Changing a minibinder against a MarR family regulator

The target is a transcriptional regulator of the MarR family.

Target sequence: MNNIDPVELTKGLPGIPCPIAKTLDVISTKWTFLIIRDLLIEGTLRFSDLQKSMDGISPKTLSLRLKELESQGIITRKVYPEVPPRVEYTLTDKGKQLEGIFIELKRFGLSL

Starting binder sequence: MRREREFKLSREGIERVKREFGVSEDIKRATLDVDIDENGEVSFALFLFLKNGSDDRAQVILDIRVSHPDLEKAENADEALQAAIDYYKENVLQ

Every structure and every shift in binding described here is a computed prediction, not a measurement.

The first trial makes the change p.Gln59Glu on the binder's fourth strand, where the glutamine has no steady contact with the target. Is predicted binding tightened or loosened?

Result: tightened, by the look of it, and this design becomes the current lead. Glu59 only brushes the target's Ser48. A carboxylate can accept a hydrogen bond from serine, but so light a contact does not explain the gain.

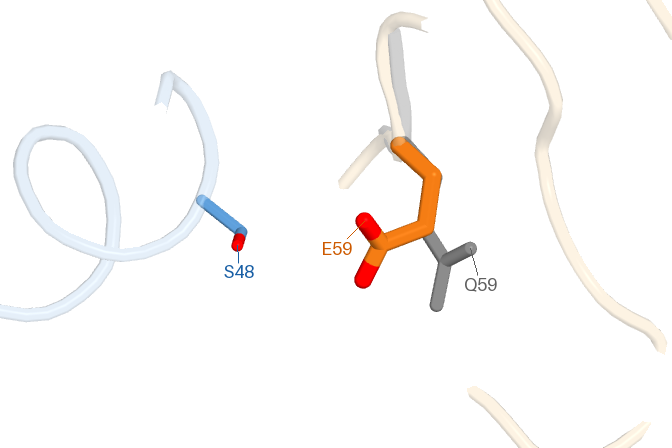
The change p.Gln59Glu near target Ser48, with the old side chain gray, the new one orange and target residues blue. Here and below, any dashes link polar atoms that lie close in one sampled model; the discussion ignores those that don't recur across predictions.

Now take p.Ala45Val and p.Arg57Gln together. The binder's Ala45, on the third strand, grazes target Ser63, and its loop residue Arg57 lies against target Gln51 and Lys52. Is the target predicted to be bound more firmly than by the current lead?

Result: yes, more firmly, and both changes are carried forward. Val45 lightly touches target Ser63 and Lys67. Gln57 keeps the packing and adds hydrogen bonds to target Gln51 and the backbone of Ser48. Elsewhere, binder Ser43 gains a hydrogen bond to target Lys67, and binder Asp63 a backbone one to target Arg77, while binder Leu62 and Ile64 lose packing. The new bonds or the fuller valine may help, but neither change can claim the credit alone.

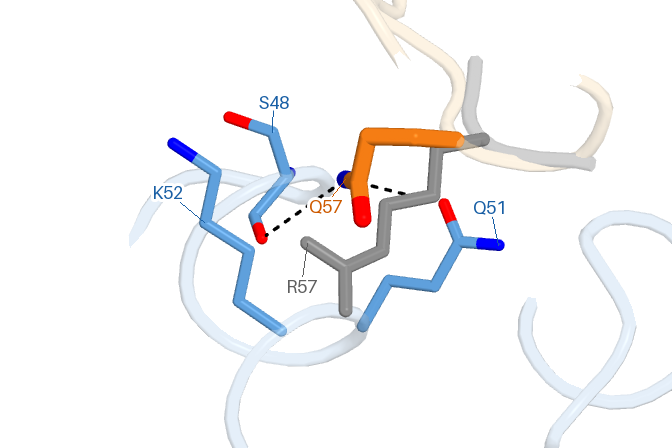
The change p.Arg57Gln with target Ser48, Gln51 and Lys52.

In the current lead, binder Glu59 now forms a hydrogen bond with target Ser48. Does reversing its charge with p.Glu59Lys favour or disfavour binding in the model?

Result: it does neither, so Glu59 stays. Lys59 gives up the bond and skims target Pro84, and the bonds just gained by binder Ser43 and Asp63 disappear, while Asp63 and Ile64 pick up packing. Since lysine serves about as well as glutamate, negative charge is unlikely to be the whole reason for the first trial's gain.

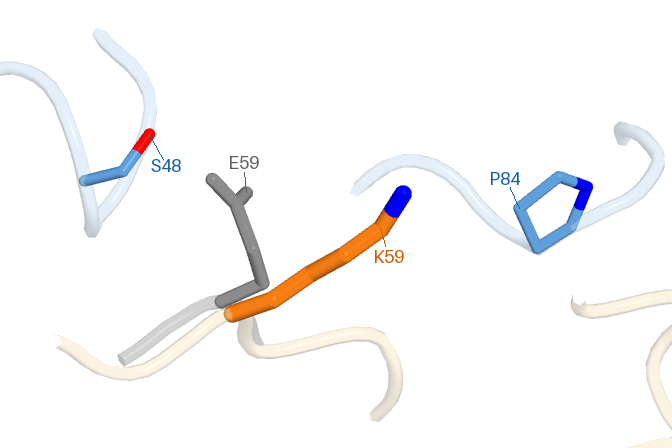
The change p.Glu59Lys with target Ser48 and Pro84.

Next come p.Gln57Met and p.Val60Ser. Binder Gln57 is hydrogen-bonded to target Ser48 and Gln51, and Val60, on the fourth strand, rests on the target's Phe47. Does the pair strengthen the binder's predicted hold?

Result: no, predicted binding gets much weaker, and both are dropped. Met57 still lies against target Gln51 and Lys52 but loses the hydrogen bonds. Ser60 still meets target Phe47, now offering a small polar group to an aromatic ring. Poorer hydrophobic cover of that ring is a plausible cause, though the two changes are not separated.

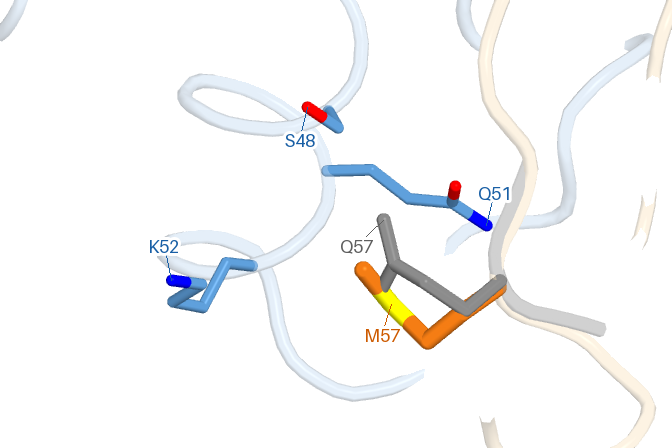
The change p.Gln57Met with target Ser48, Gln51 and Lys52.

Further along the fourth strand, binder Arg65 makes a salt bridge with target Glu70. Is the p.Arg65Ser variant expected to bind less or more avidly than the current lead?

Result: about equally avidly in the model, and Arg65 is kept. Ser65 forms a hydrogen bond with target Arg77, while binder Asp35 loses its salt bridge to target Lys67. The bridge to Glu70 seems dispensable, perhaps because another polar contact replaces it.

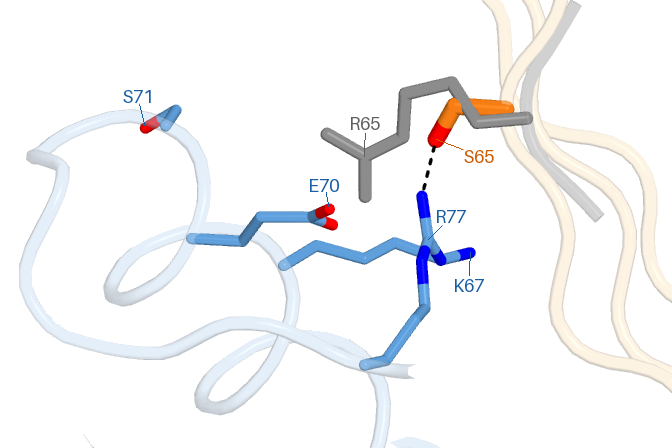
The change p.Arg65Ser with target Lys67, Glu70, Ser71 and Arg77.

Consider p.Phe47Asn with p.Arg65Ile. The binder's own Phe47, on the third strand, sits against the target's Phe47, Pro59 and Ser63, and Arg65 pairs with target Glu70. Where does this variant stand in predicted binding?

Result: behind the current lead, so neither change is kept. Asn47 makes no lasting contact, Ile65 leans on target Glu70 and Arg77, and binder Asp63 loses its backbone bond to target Arg77. As position 65 tolerates serine, the missing aromatic ring is the likelier culprit, but isoleucine between charged residues could also cost something.

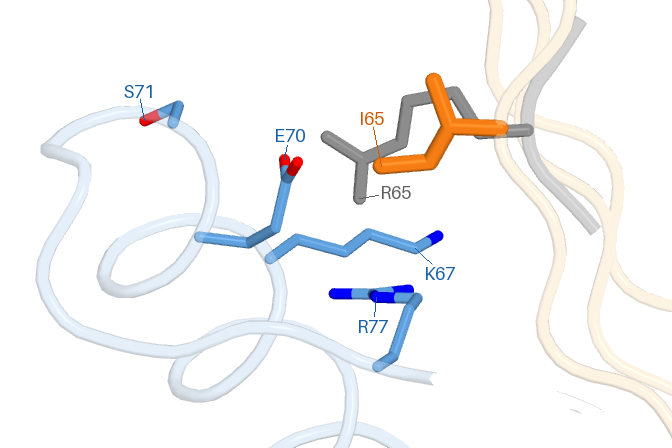
The change p.Arg65Ile with target Lys67, Glu70, Ser71 and Arg77.

On the binder's second strand, Asp37 has no persistent contact with the target. With p.Asp37Leu, is predicted binding tightened or loosened?

Result: tightened, it appears, and Leu37 joins the current lead. The leucine just reaches target Lys67, and binder Glu4 comes to rest against target Lys60. Leucine suits a strand better than aspartate and may steady the sheet, but the sparse contacts leave the reason uncertain.

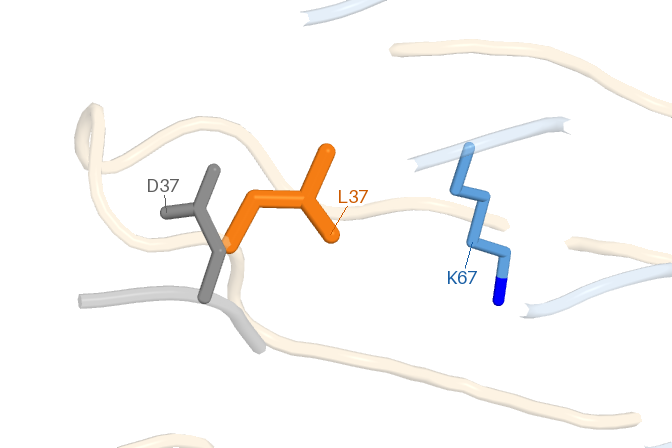
The change p.Asp37Leu near target Lys67.

Binder Asp63, on the fourth strand, packs against target Arg77 and Val87, with a hydrogen bond to Tyr89 and a backbone one to Arg77. Does p.Asp63Val leave the target bound more firmly in the model?

Result: no, far less firmly, and Asp63 stays. Val63 retains the backbone bond and the packing with target Arg77 but loses Tyr89 and Val87. Binder Arg65 and Val92 also lose packing. The site seems to need a particular polar fit, which valine cannot supply beside an arginine and a tyrosine hydroxyl.

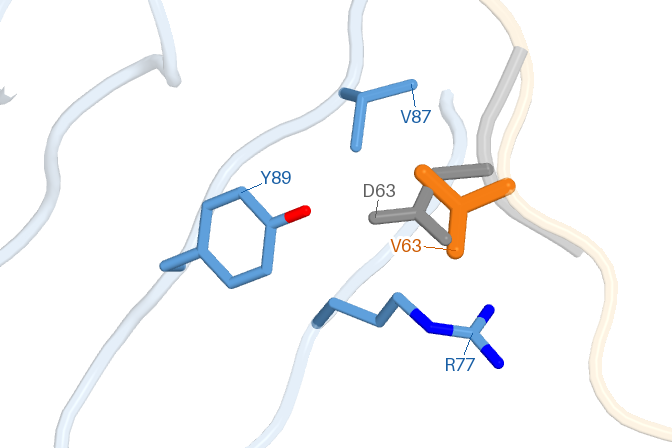
The change p.Asp63Val with target Arg77, Val87 and Tyr89.

What about p.Ile61Val together with p.Asp63Glu? On the same binder strand, Ile61 rests on target Pro85, and Asp63 meets target Arg77, Val87 and Tyr89. Is the pair predicted to favour or disfavour binding?

Result: it strongly disfavours predicted binding and is set aside. Val61 only grazes target Pro85 and Val87. Glu63 keeps the hydrogen bonds and forms a salt bridge with target Arg77, but it stops packing on Val87 and brings its charge near Glu70. The longer acid may fit badly despite its salt bridge, although this trial alone cannot clear the valine.

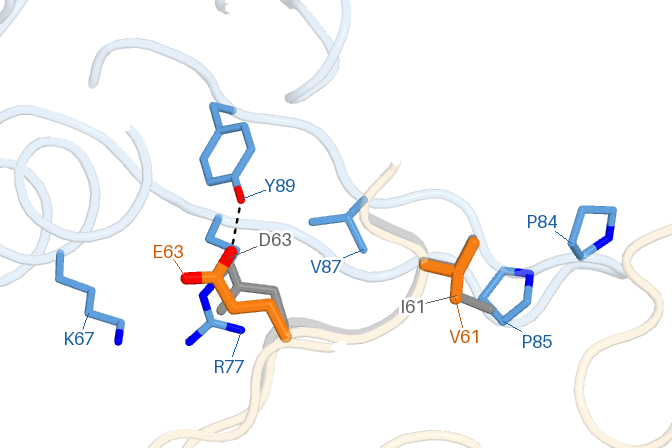
The changes p.Ile61Val and p.Asp63Glu with target Lys67, Arg77, Pro84, Pro85, Val87 and Tyr89.

Near the binder's N terminus, the loop residue Arg2 lies close to the like charge of target Lys67. Does p.Arg2Met strengthen the predicted hold?

Result: no, computed binding stays roughly where it was, and Arg2 remains. Met2 has no steady target contact, and binder Asp35 gains a salt bridge to target Lys60. Repulsion at this probably mobile end seems to cost little.

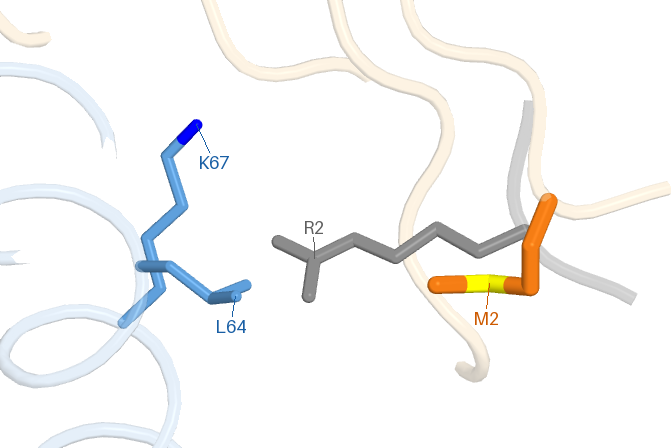
The change p.Arg2Met with target Leu64 and Lys67.

Binder Arg65 pairs with target Glu70, yet also lies against the positively charged target Arg77. Is the p.Arg65Glu variant expected to bind less or more avidly?

Result: less avidly in the model, so it is dropped. Glu65 sits near the negative charge of target Glu70 and makes no salt bridge with Arg77, while binder Glu4 and Val92 lose some packing. Given that neutral serine is tolerated, the new repulsion probably matters more than the lost bridge.

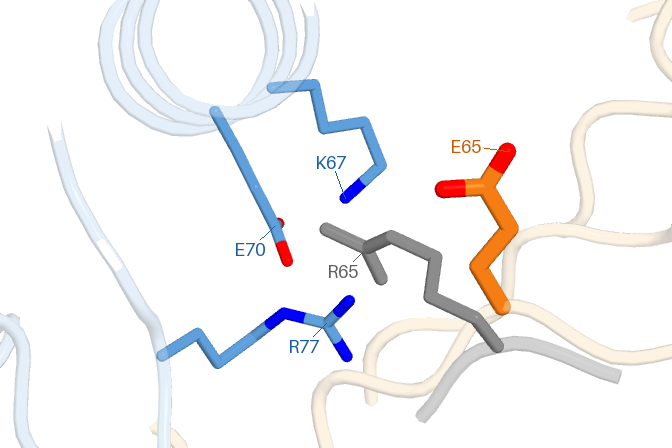
The change p.Arg65Glu with target Lys67, Glu70 and Arg77.

Back in the loop, binder Gln57 bonds to target Ser48 and Gln51 and lies against Lys52. Where does p.Gln57Thr stand in predicted binding?

Result: level with the current lead, which keeps Gln57. Thr57 packs against those same target residues without the hydrogen bonds. Those bonds therefore seem optional, which points further towards Ser60 as the trouble in the fourth trial.

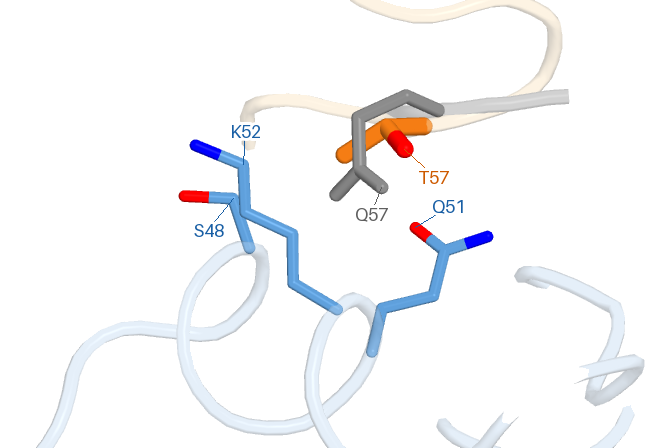
The change p.Gln57Thr with target Ser48, Gln51 and Lys52.

Binder Ile64, on the fourth strand, makes only glancing contact with target Arg77 and Val79. With p.Ile64Leu, is predicted binding tightened or loosened?

Result: seemingly neither, and Ile64 stays. Leu64 touches the same residues just as lightly, so the target probably has little chance to distinguish these isomers.

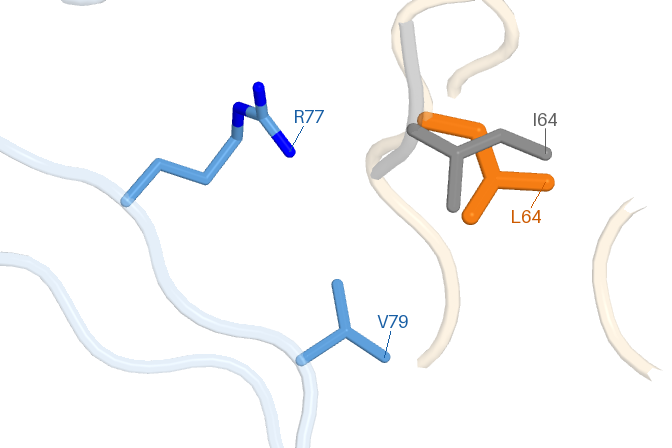
The change p.Ile64Leu with target Arg77 and Val79.

The binder's loop residue Asp56 makes a backbone hydrogen bond to target Gln51. Does p.Asp56Pro leave the target bound more firmly in the model?

Result: no, about as firmly, and it is not adopted. Pro56 preserves the bond, though binder Glu4 slips off target Lys60. Proline has no backbone NH to donate, so the bond presumably uses the carbonyl, which every residue has.

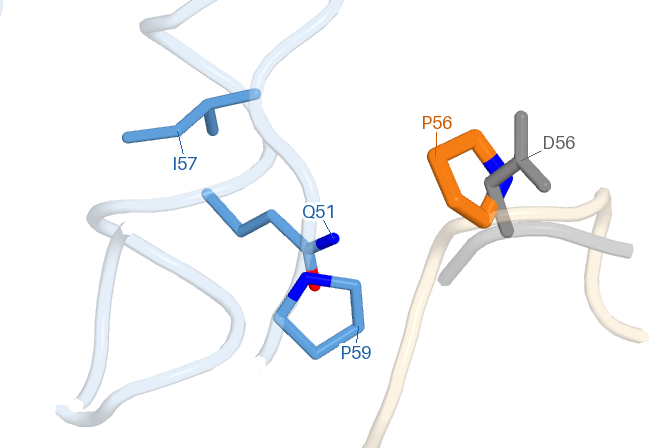
The change p.Asp56Pro with target Gln51, Ile57 and Pro59.

Now take p.Ile61Val alone, shortening the binder side chain that rests on target Pro85. Is it predicted to favour or disfavour binding?

Result: it does neither, and Ile61 is retained. Val61 brushes target Pro84, Pro85 and Val87, and binder Glu6 gains a salt bridge to target Lys60. With valine tolerated, the large loss in the ninth trial most likely comes from Glu63. Position 63 appears to need aspartate's length as well as its chemistry.

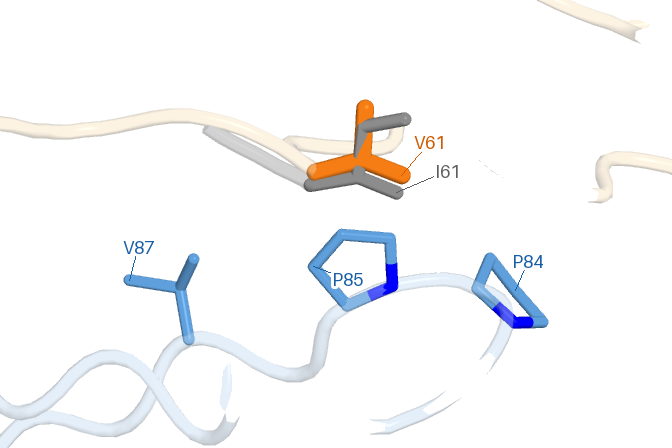
The change p.Ile61Val with target Pro84, Pro85 and Val87.

Here p.Asp56Phe comes with p.Leu93Thr. Binder Asp56 bonds through its backbone to target Gln51, and Leu93, on the second helix, lies on target Pro81. Does the pair strengthen the predicted hold?

Result: no, predicted binding gets weaker, and both are discarded. Phe56 keeps the backbone bond but finds no packing for its ring, and Thr93 only skims target Pro81. An exposed aromatic group or a helix unsettled by threonine could be responsible, and the contacts do not say which.

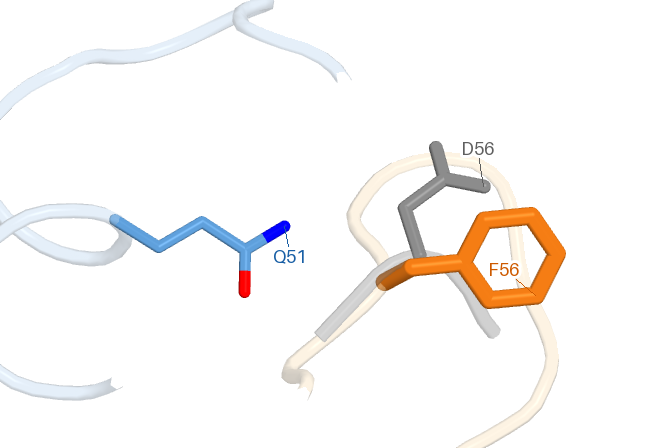
The change p.Asp56Phe near target Gln51.

Suppose binder Leu93, against target Pro81, undergoes p.Leu93Glu instead. Is this variant expected to bind less or more avidly than the current lead?

Result: about equally avidly in the model, so Leu93 stays. Glu93 has only slight contact with target Pro81, much like the threonine. Reduced packing there is thus unlikely to explain the previous loss by itself.

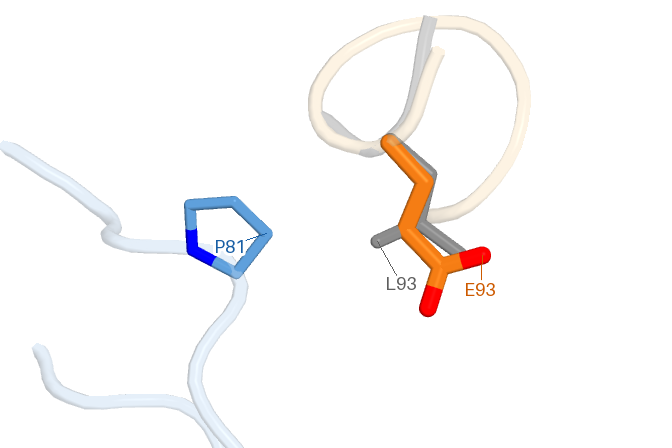
The change p.Leu93Glu near target Pro81.

The change p.Gln57Arg restores the binder's starting residue in place of the glutamine that bonds to target Ser48 and Gln51. Where does this variant stand in predicted binding?

Result: level with the current lead, and Gln57 remains. Arg57 packs against target Gln51 and Lys52 without the hydrogen bonds, and binder Glu4 loses its packing on target Lys60. This hints that Val45 contributes to the second trial's gain, though Leu37 has since altered the background.

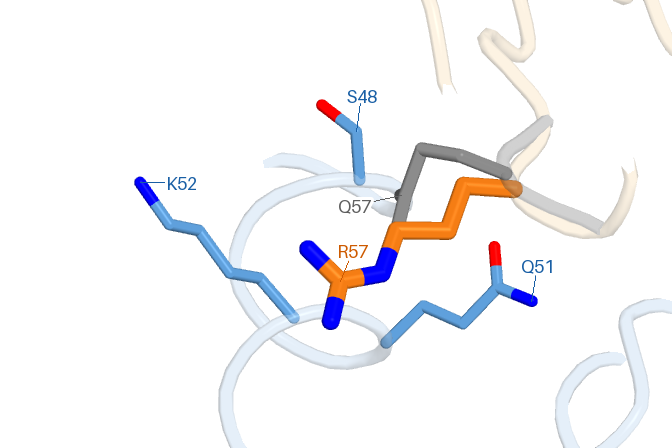
The change p.Gln57Arg with target Ser48, Gln51 and Lys52.

The best design overall carries p.Asp37Leu, p.Ala45Val, p.Arg57Gln and p.Gln59Glu. It is predicted to bind far better than the starting binder, with a confidently modelled interface.

Final binder sequence: MRREREFKLSREGIERVKREFGVSEDIKRATLDVDILENGEVSFVLFLFLKNGSDDQAEVILDIRVSHPDLEKAENADEALQAAIDYYKENVLQ

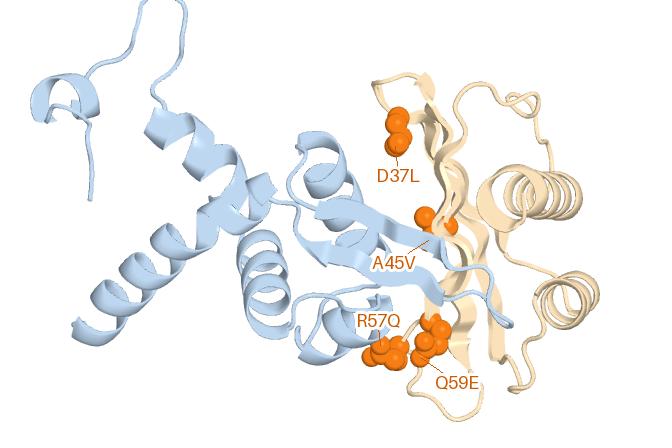
The final complex, with the target pale blue, the binder pale orange and side chains that differ from the start as orange spheres.

What, then, does this target want? The predictions most clearly favour aspartate at binder position 63, fitted against target Arg77, Val87 and Tyr89, and argue against valine and probably glutamate there. They also favour keeping binder Phe47 and Val60 as hydrophobic cover for the target's Phe47, although the evidence against small polar replacements comes from paired changes. Binder Phe49 and Ala58 cover target Pro59, while Phe21, Ile61, Tyr88, Val92 and Leu93 meet the target loop from Pro81 to Pro85. Of these, only 61 and 93 are varied, and both allow some latitude.

Around that core, the predictions favour leucine at binder position 37, glutamate or lysine at 59 and, tentatively, valine at 45, for reasons the contacts leave open. Position 57 accepts glutamine, threonine or arginine, and 56 accepts aspartate or proline, though phenylalanine there together with threonine at 93 is best avoided. Position 65 takes arginine or serine, but an acid beside target Glu70 is disfavoured.